User: The target is dephospho-CoA kinase from Falseniella ignava: MYVVAITGGIATGKSTVTRFILELGYPVIDLDYVARQVVEVGQPCWQAIVDRFGTDILQQDQTLNRKKMGEIVFNDSDALEQLNQIMHPAIYQATLQQLAYYREEAEPLCFIDIPLLFETEENYPYDESWLIYVPENIQLERLMARDHLSKEEALQRMKQQQSIEWKKTVADRIIYNDGSFSQTYQQVRNELERIGKLITL

The starting binder is a nanobody: QVQLVESGGGLVRPGGSLRLSCAASGSISDFNRMGWYRQAPGKQRELVARINSVGSTTYADSVKGRFTISRDNAKNAVYLQMNSLKPEDTAVYYCNAQNLRTGPSNYWGQGTQVTVSS

In silico complex, binder last:
């Protein structure tokens, strides 16, 4: 099975590409969704989080209060690191299990949506990477408009990731998302055609 | 849990036509891939036809030009028009739906019998 890692930066519109890939009928392992699955009530990650942070971070239905967890880790870097040390291995193992499932189903092509691909220490198995790219000035404009941020606030959020321009130098393929949807979709179709020829030979 | 219910099977003579329907208990807009599989007695289940969210289709070689898959998201239904039926098309036909974002979200109907006999 051929595996493509998709990544981007804040406000680059990566979901436009992943939604189109799903509509075309290719599997996408969404690490944000995997992260929610591994903390479902009664899962080992859920229990480890409750053991570390207490039951005050639970809602009445025993699910995690994501707002409360966000507030705790926003103000406490040690708490954030402990949460990540619980979460990252579980997300990694769940991702490997979903890859194995798609291999057993004889899928020719699978995508992993990894928002922080070049920032993570986890060694996800993939054959090529795609960066969903817009120039930094467009990234800044879109983030300010989307989240109603000042320029200074938006720049501070962008600094929490590697720059999009650096990511452009290390990714295997670049999908430009600074034009129309149809222009972005055509680039995706071109890459899928290339991969299709690659894996049939 | 989404339930898939097939209908439209039956007995037909060679060269005849049938239209299979698959009704979903909920919205099919979240299913990135839907299709029809068939299983004849003593054989493995095989792909017949598949359709994605944008209407692109894939057919088994044995049914190309005779069968047509279609999808109606407004009616939460998938259809298989089967023309020029042959005795070799005799099988139980299963509807299938997949959500390809969530991993092993793979739903099957209970099947409908198609018998092609003179």
């Amino acid at each position: 099975m051929y595996v493509v890692a998709i990544t981007g930066g804040i406000a680059t519109g990566k979901s436009t590409v992943t939604r189109f890939i799903l509509e075309l009928g290719y599997p996408v392992i969404d690490l944000d969704y995997v992260a929610r699955q591994v903390v479902e009530v009664g899962q080992p990650c859920w229990q480890a989080i409750v053991d570390r942070f207490g039951t005050d971070i639970l809602q009445q239905d025993q699910t995690l209060n994501r707002k409360k967890m966000g507030e705790i880790v926003f103000n406490d870097s040690d708490a954030l690191e402990q949460l990540n040390q619980i979460m990252h291995p579980a997300i990694y193992q769940a991702t490997l299990q979903q890859l194995a499932y798609y291999r057993e189903e004889a899928e020719p092509l699978c995508f992993i949506d990894i928002p922080l691909l070049f920032e993570t220490e986890e060694n996800y198995p993939y054959d090529e990477s795609w960066l969903i790219y817009v120039p930094e000035n467009i990234q800044l404009e879109r983030l300010m408009a989307r989240d109603h941020l000042s320029k200074e606030e938006a720049l501070q959020r962008m600094k929490q990731q590697q720059s999009i321009e650096w990511k452009k130098t290390v990714a295997d393929r670049i999908i430009y998302n600074d034009g129309s949807f149809s222009q972005t979709y055509q680039q995706v179709r071109n890459e899928l055609e290339r991969i299709g020829k690659l894996i049939t030979l | 849990q989404v339930q898939l219910v097939e209908s439209g099977g039956g007995l037909v003579r060679p060269g005849g036509s049938l239209r299979l329907s698959c009704a979903a208990s909920g919205s099919i807009s979240d299913f990135n891939r839907m299709g029809w599989y068939r299983q004849a007695p003593g054989k493995q289940r095989e792909l017949v036809a598949r359709i994605n969210s944008v209407g692109s289709t894939t057919y088994a070689d044995s049914v190309k030009g005779r069968f047509t898959i279609s999808r109606d998201n407004a009616k939460n239904a998938v259809y298989l028009q089967m023309n020029s039926l042959k005795p070799e098309d005799t099988a139980v036909y299963y509807c299938n739906a997949q959500n390809l974002r969530t991993g092993p979200s793979n739903y099957w109907g209970q099947g409908t019998q198609v018998t092609v006999s003179s």

How does it sit on the target?

Expert: It has no reliable predicted placement, so its contacts are unknown. All structures and binding changes here are computed, with no measurement to confirm them. Numbering runs sequentially along each chain, without an antibody scheme.

User: Taking that as the baseline, does lysine in place of Arg101, in the binder's CDR3 loop, reduce binding?

Expert: No, predicted binding holds about level, and the baseline stays. The swap keeps the positive charge and leaves the placement uncertain.

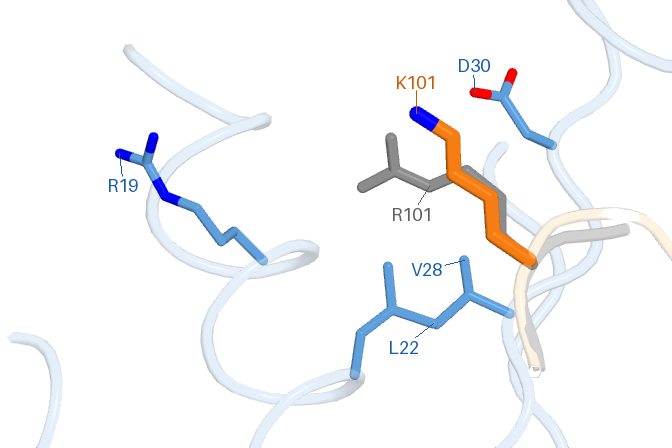
Lysine (orange) replaces Arg101 (gray), with target Arg19, Leu22, Val28 and Asp30 in blue. In every panel, a dashed line is a polar contact in that particular model; the text counts only contacts that most of the models share.

User: Does serine in place of Gly103, also in CDR3, push affinity up or down?

Expert: Neither direction, the prediction suggests. Adding a small polar side chain doesn't settle the pose, so glycine stays.

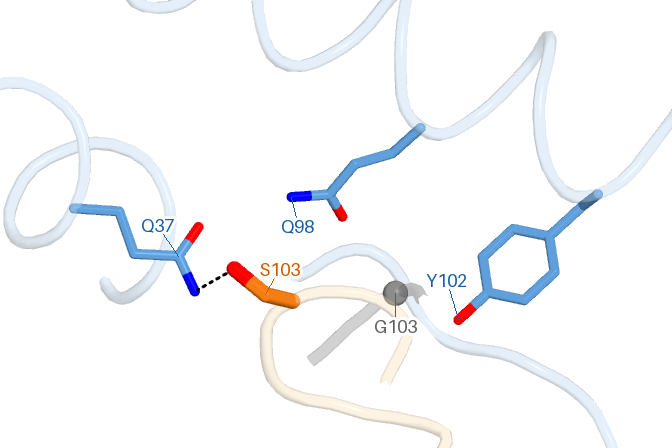
Serine replaces Gly103, with target Gln37, Gln98 and Tyr102.

User: Any binding penalty from isoleucine in place of CDR3's Leu100?

Expert: Yes, a predicted penalty. Isoleucine is similarly greasy but branches nearer the backbone, so shape may matter, though there is no dependable pose to check.

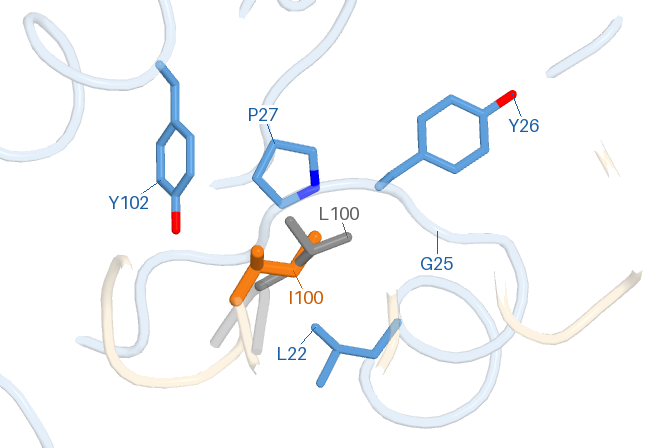
Isoleucine replaces Leu100, with target Gly25, Tyr26 and Pro27.

User: Will the target be bound less tightly with glycine in place of Leu100?

Expert: Yes, less tightly, as modelled. The placement remains unclear, but losing a hydrophobic side chain is a plausible cost.

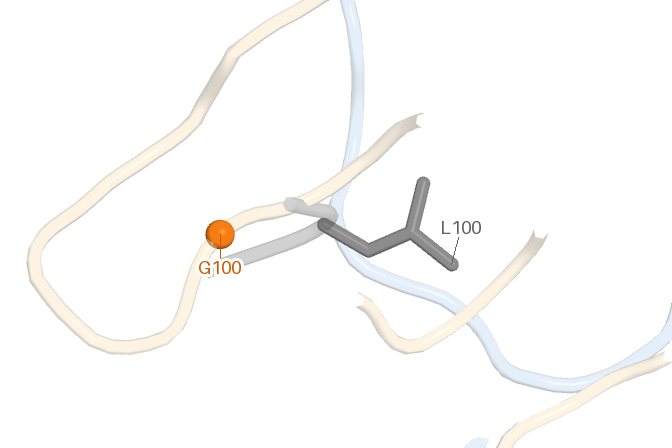
Glycine replaces Leu100, with the old binder overlaid on the new pose.

User: Suppose CDR3 takes isoleucine in place of Leu100, aspartate in place of Gly103 and methionine in place of Pro104. Does binding remain the same?

Expert: No, it is predicted to decrease. Isoleucine already hurts alone, and with the pose unresolved, the other swaps' effects are unknown.

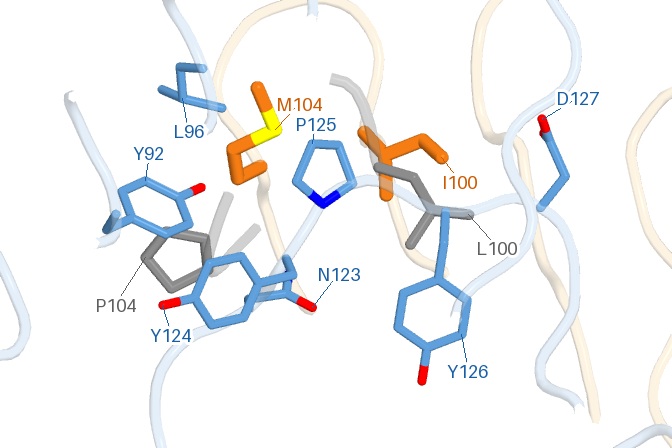
Isoleucine and methionine replace Leu100 and Pro104 in an overlay on the new pose, with target Tyr92, Tyr124 and Tyr126.

User: Would asparagine in place of Ser53, in CDR2, hurt the binder's grip?

Expert: Yes, it is expected to weaken binding. Asparagine is a bulkier polar residue, but no trustworthy contacts explain the loss.

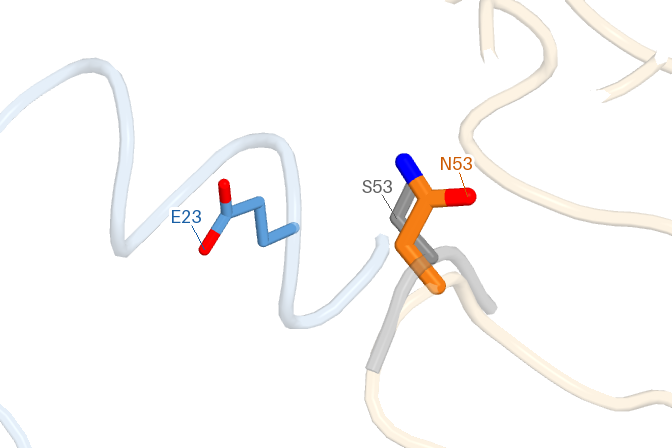
Asparagine replaces Ser53, with target Glu23.

User: Does that same swap reduce binding when CDR1 also takes arginine in place of Asn32 and lysine in place of Arg33?

Expert: Yes, it reduces predicted binding. This design also lacks a clear placement, and the CDR1 swaps can't be judged apart from the unfavorable asparagine.

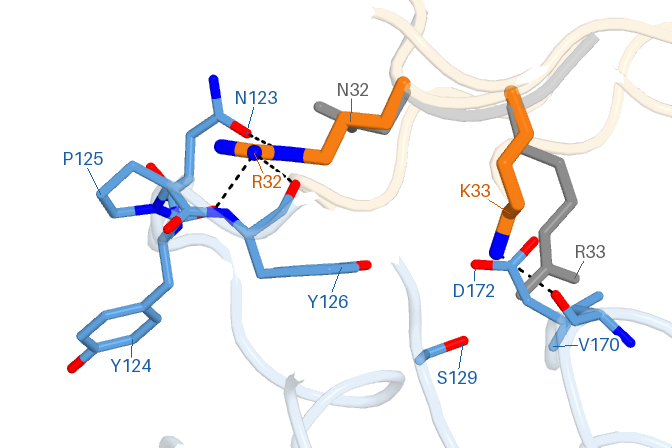
Arginine and lysine replace Asn32 and Arg33 in an overlay on the new pose, with target Tyr124, Tyr126 and Asp172.

User: Does tyrosine in place of Leu100 push affinity up or down?

Expert: Down, by the prediction, so the starting design remains the baseline. The pose is still uncertain, but a large aromatic ring seems a poor substitute for leucine's shape.

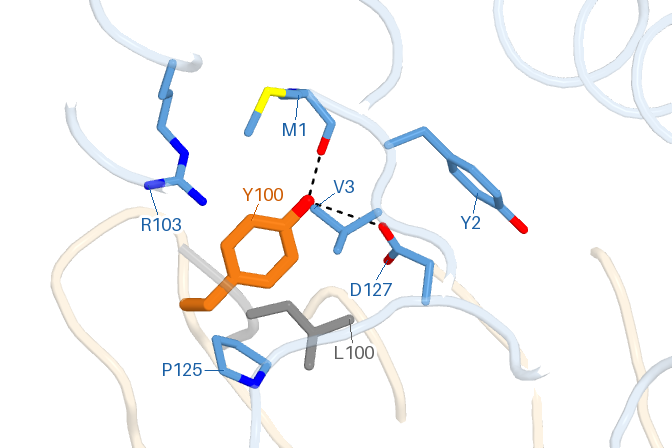
Tyrosine replaces Leu100 in an overlay on the new pose, with target Tyr2, Arg103 and Pro125.

User: Any penalty from glutamate in place of Ser56, in CDR2?

Expert: None; it's a large predicted bonus, and this design becomes the baseline. The binder now has a credible pose, with Glu56 forming a salt bridge to Arg189 on a target helix. Glutamate offers reach and negative charge that serine lacks, which probably helps anchor the loop.

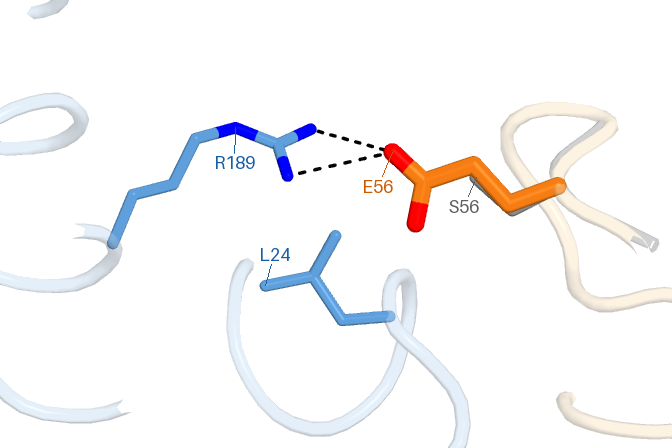
Glutamate replaces Ser56, with target Leu24 and Arg189.

User: In this baseline, Gly103 only grazes target Gln98 and Tyr102. Will the target be bound less tightly with proline in place of Gly103?

Expert: No, far more tightly in the model, so Pro103 joins Glu56 in the baseline. The proline itself just brushes target Gln37. However, binder Thr102 gains hydrogen bonds to the backbone of target Val28 and Asp30, and binder Pro104 settles against target Tyr102. Proline restricts a backbone that glycine leaves flexible, so it may hold CDR3 in a shape that lets its neighbors engage.

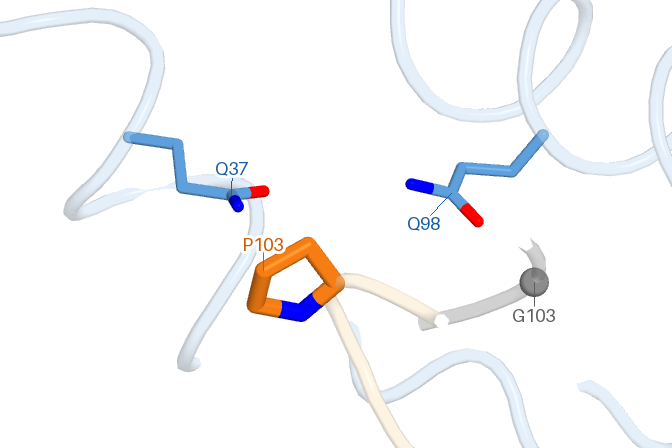
Proline replaces Gly103 in an overlay on the new pose, with target Gln37 and Gln98.

User: Binder Arg33 now hydrogen-bonds to the backbone of target Gly25 and forms a salt bridge with target Glu107. Glu56 pairs with target Arg189, and Arg101 rests on target Leu22. With glutamine in place of Arg33, leucine in place of Glu56 and serine in place of Arg101, would binding remain the same?

Expert: No, predicted binding falls sharply, and the baseline stands. The design no longer has a reliable placement. Removing the charges behind both salt bridges and shortening a packing side chain could all contribute, so no single swap takes the blame.

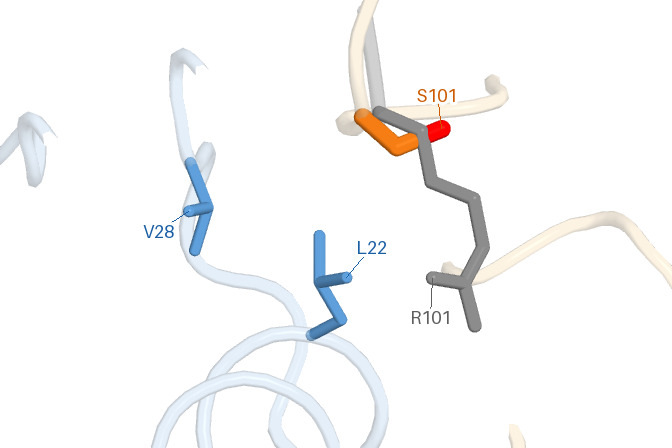
Serine replaces Arg101, with target Leu22 and Val28.

User: Ser53 lies against target Glu23, and their backbones share a hydrogen bond. Would lysine in place of Ser53 hurt the grip?

Expert: Yes, it weakens computed binding, so the baseline is unchanged. Lysine keeps both contacts, and binder Arg33 gains packing against target Gly25. These contacts don't account for the decline.

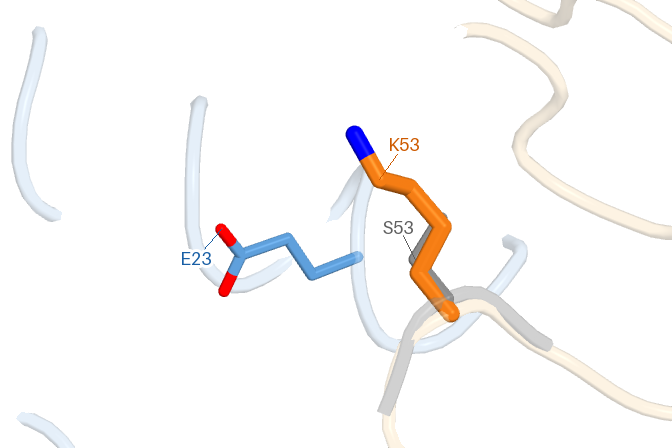
Lysine replaces Ser53, with target Glu23.

User: Leu100 nestles against the target loop of Gly25, Tyr26 and Pro27. Its backbone hydrogen-bonds to target Tyr102 and to the backbone of target Val28. Does glycine in place of Leu100 reduce binding in this baseline?

Expert: Yes, the predicted reduction is large, and leucine stays. Glycine keeps both hydrogen bonds but loses the packing on that loop. This suggests that burying leucine's nonpolar side chain supplies something backbone bonds alone cannot.

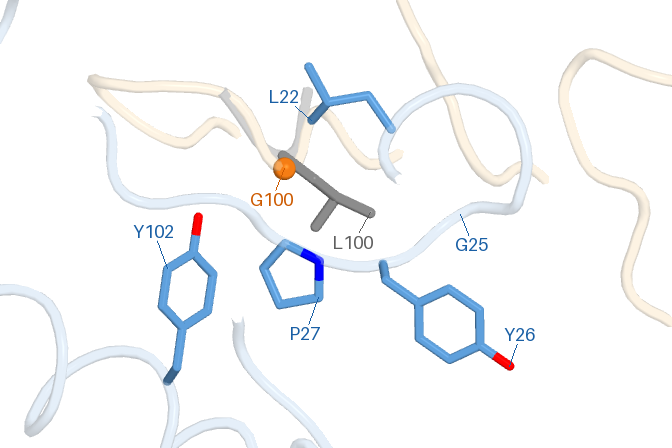
Glycine replaces Leu100, with target Gly25, Tyr26, Pro27 and Tyr102.

User: Ser53 touches target Glu23, CDR3's Asn99 has no consistent partner, and Pro104 leans on target Tyr101 and Tyr102. Do lysine in place of Ser53, aspartate in place of Asn99 and serine in place of Pro104 together push affinity up or down?

Expert: Up, in the prediction, and all three enter the baseline. Lys53 keeps the contacts with target Glu23, Asp99 skims target Leu22, and Ser104 makes no lasting contact.

Elsewhere, binder Asn32, Arg33 and Pro103 gain packing against target Glu23, Gly25 and Gln98, respectively. Leu100 loses its hydrogen bond to target Tyr102, and Thr102 loses those to target Val28 and Asp30. The loops may be resettling so that better packing outweighs the lost bonds. Lysine alone is unfavorable and the other swaps aren't isolated, so the credit belongs to the combination.

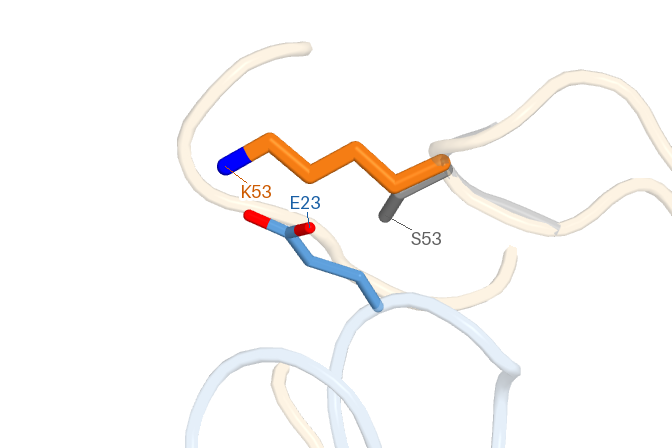
Lysine replaces Ser53, shown beside target Glu23.

User: Leu100 still covers target Gly25, Tyr26 and Pro27 and pairs backbones with target Val28. Any penalty from aspartate in place of Leu100?

Expert: Yes, a heavy predicted penalty, so the swap is dropped. The binder's placement becomes uncertain again. Aspartate is branched like leucine but charged, and stripping water from it to cover an uncharged patch is probably costly.

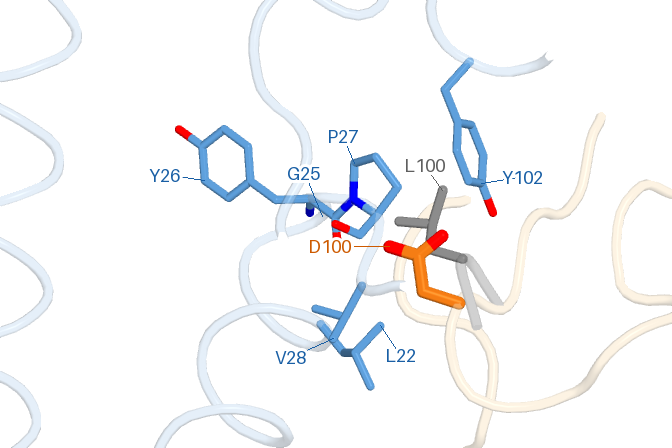
Aspartate replaces Leu100 in an overlay on the earlier pose, with target Gly25, Tyr26, Pro27 and Val28.

User: Which design is best overall?

Expert: The one carrying Lys53, Glu56, Asp99, Pro103 and Ser104. It has a confidently modelled interface and is predicted to bind far better than the start: QVQLVESGGGLVRPGGSLRLSCAASGSISDFNRMGWYRQAPGKQRELVARINKVGETTYADSVKGRFTISRDNAKNAVYLQMNSLKPEDTAVYYCNAQDLRTPSSNYWGQGTQVTVSS

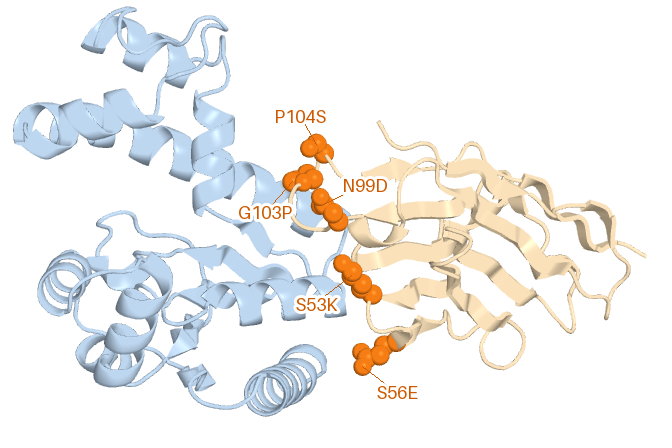
The whole complex shows the target in pale blue, the binder in pale orange and the changed side chains as orange spheres.

User: What does this target want from a binder?

Expert: The predictions favor covering the target from Leu22 to Val28, where a helix runs through a loop into a strand. Binder Leu100 is central, supplying hydrophobic packing and a backbone hydrogen bond. Around it, binder Asn32, Lys53 and Arg101 pack against the helix end at Leu22 and Glu23, while binder Asn52 hydrogen-bonds to the backbone of target Leu24.

They also favor complementary charges: an acid at binder position 56 for target Arg189, and arginine at 33 for target Glu107. In CDR3, rigid proline suits position 103, where it finally lies against target Gln98, Tyr101 and Tyr102. The binder's polar Thr102 and Asn106 add hydrogen bonds to target Gln37 and Tyr101, respectively.

The predictions argue against isoleucine, glycine, tyrosine or aspartate at binder position 100, asparagine at 53, and giving up Arg33, Glu56 and Arg101 together. Lysine at 53 is favored only alongside Asp99 and Ser104.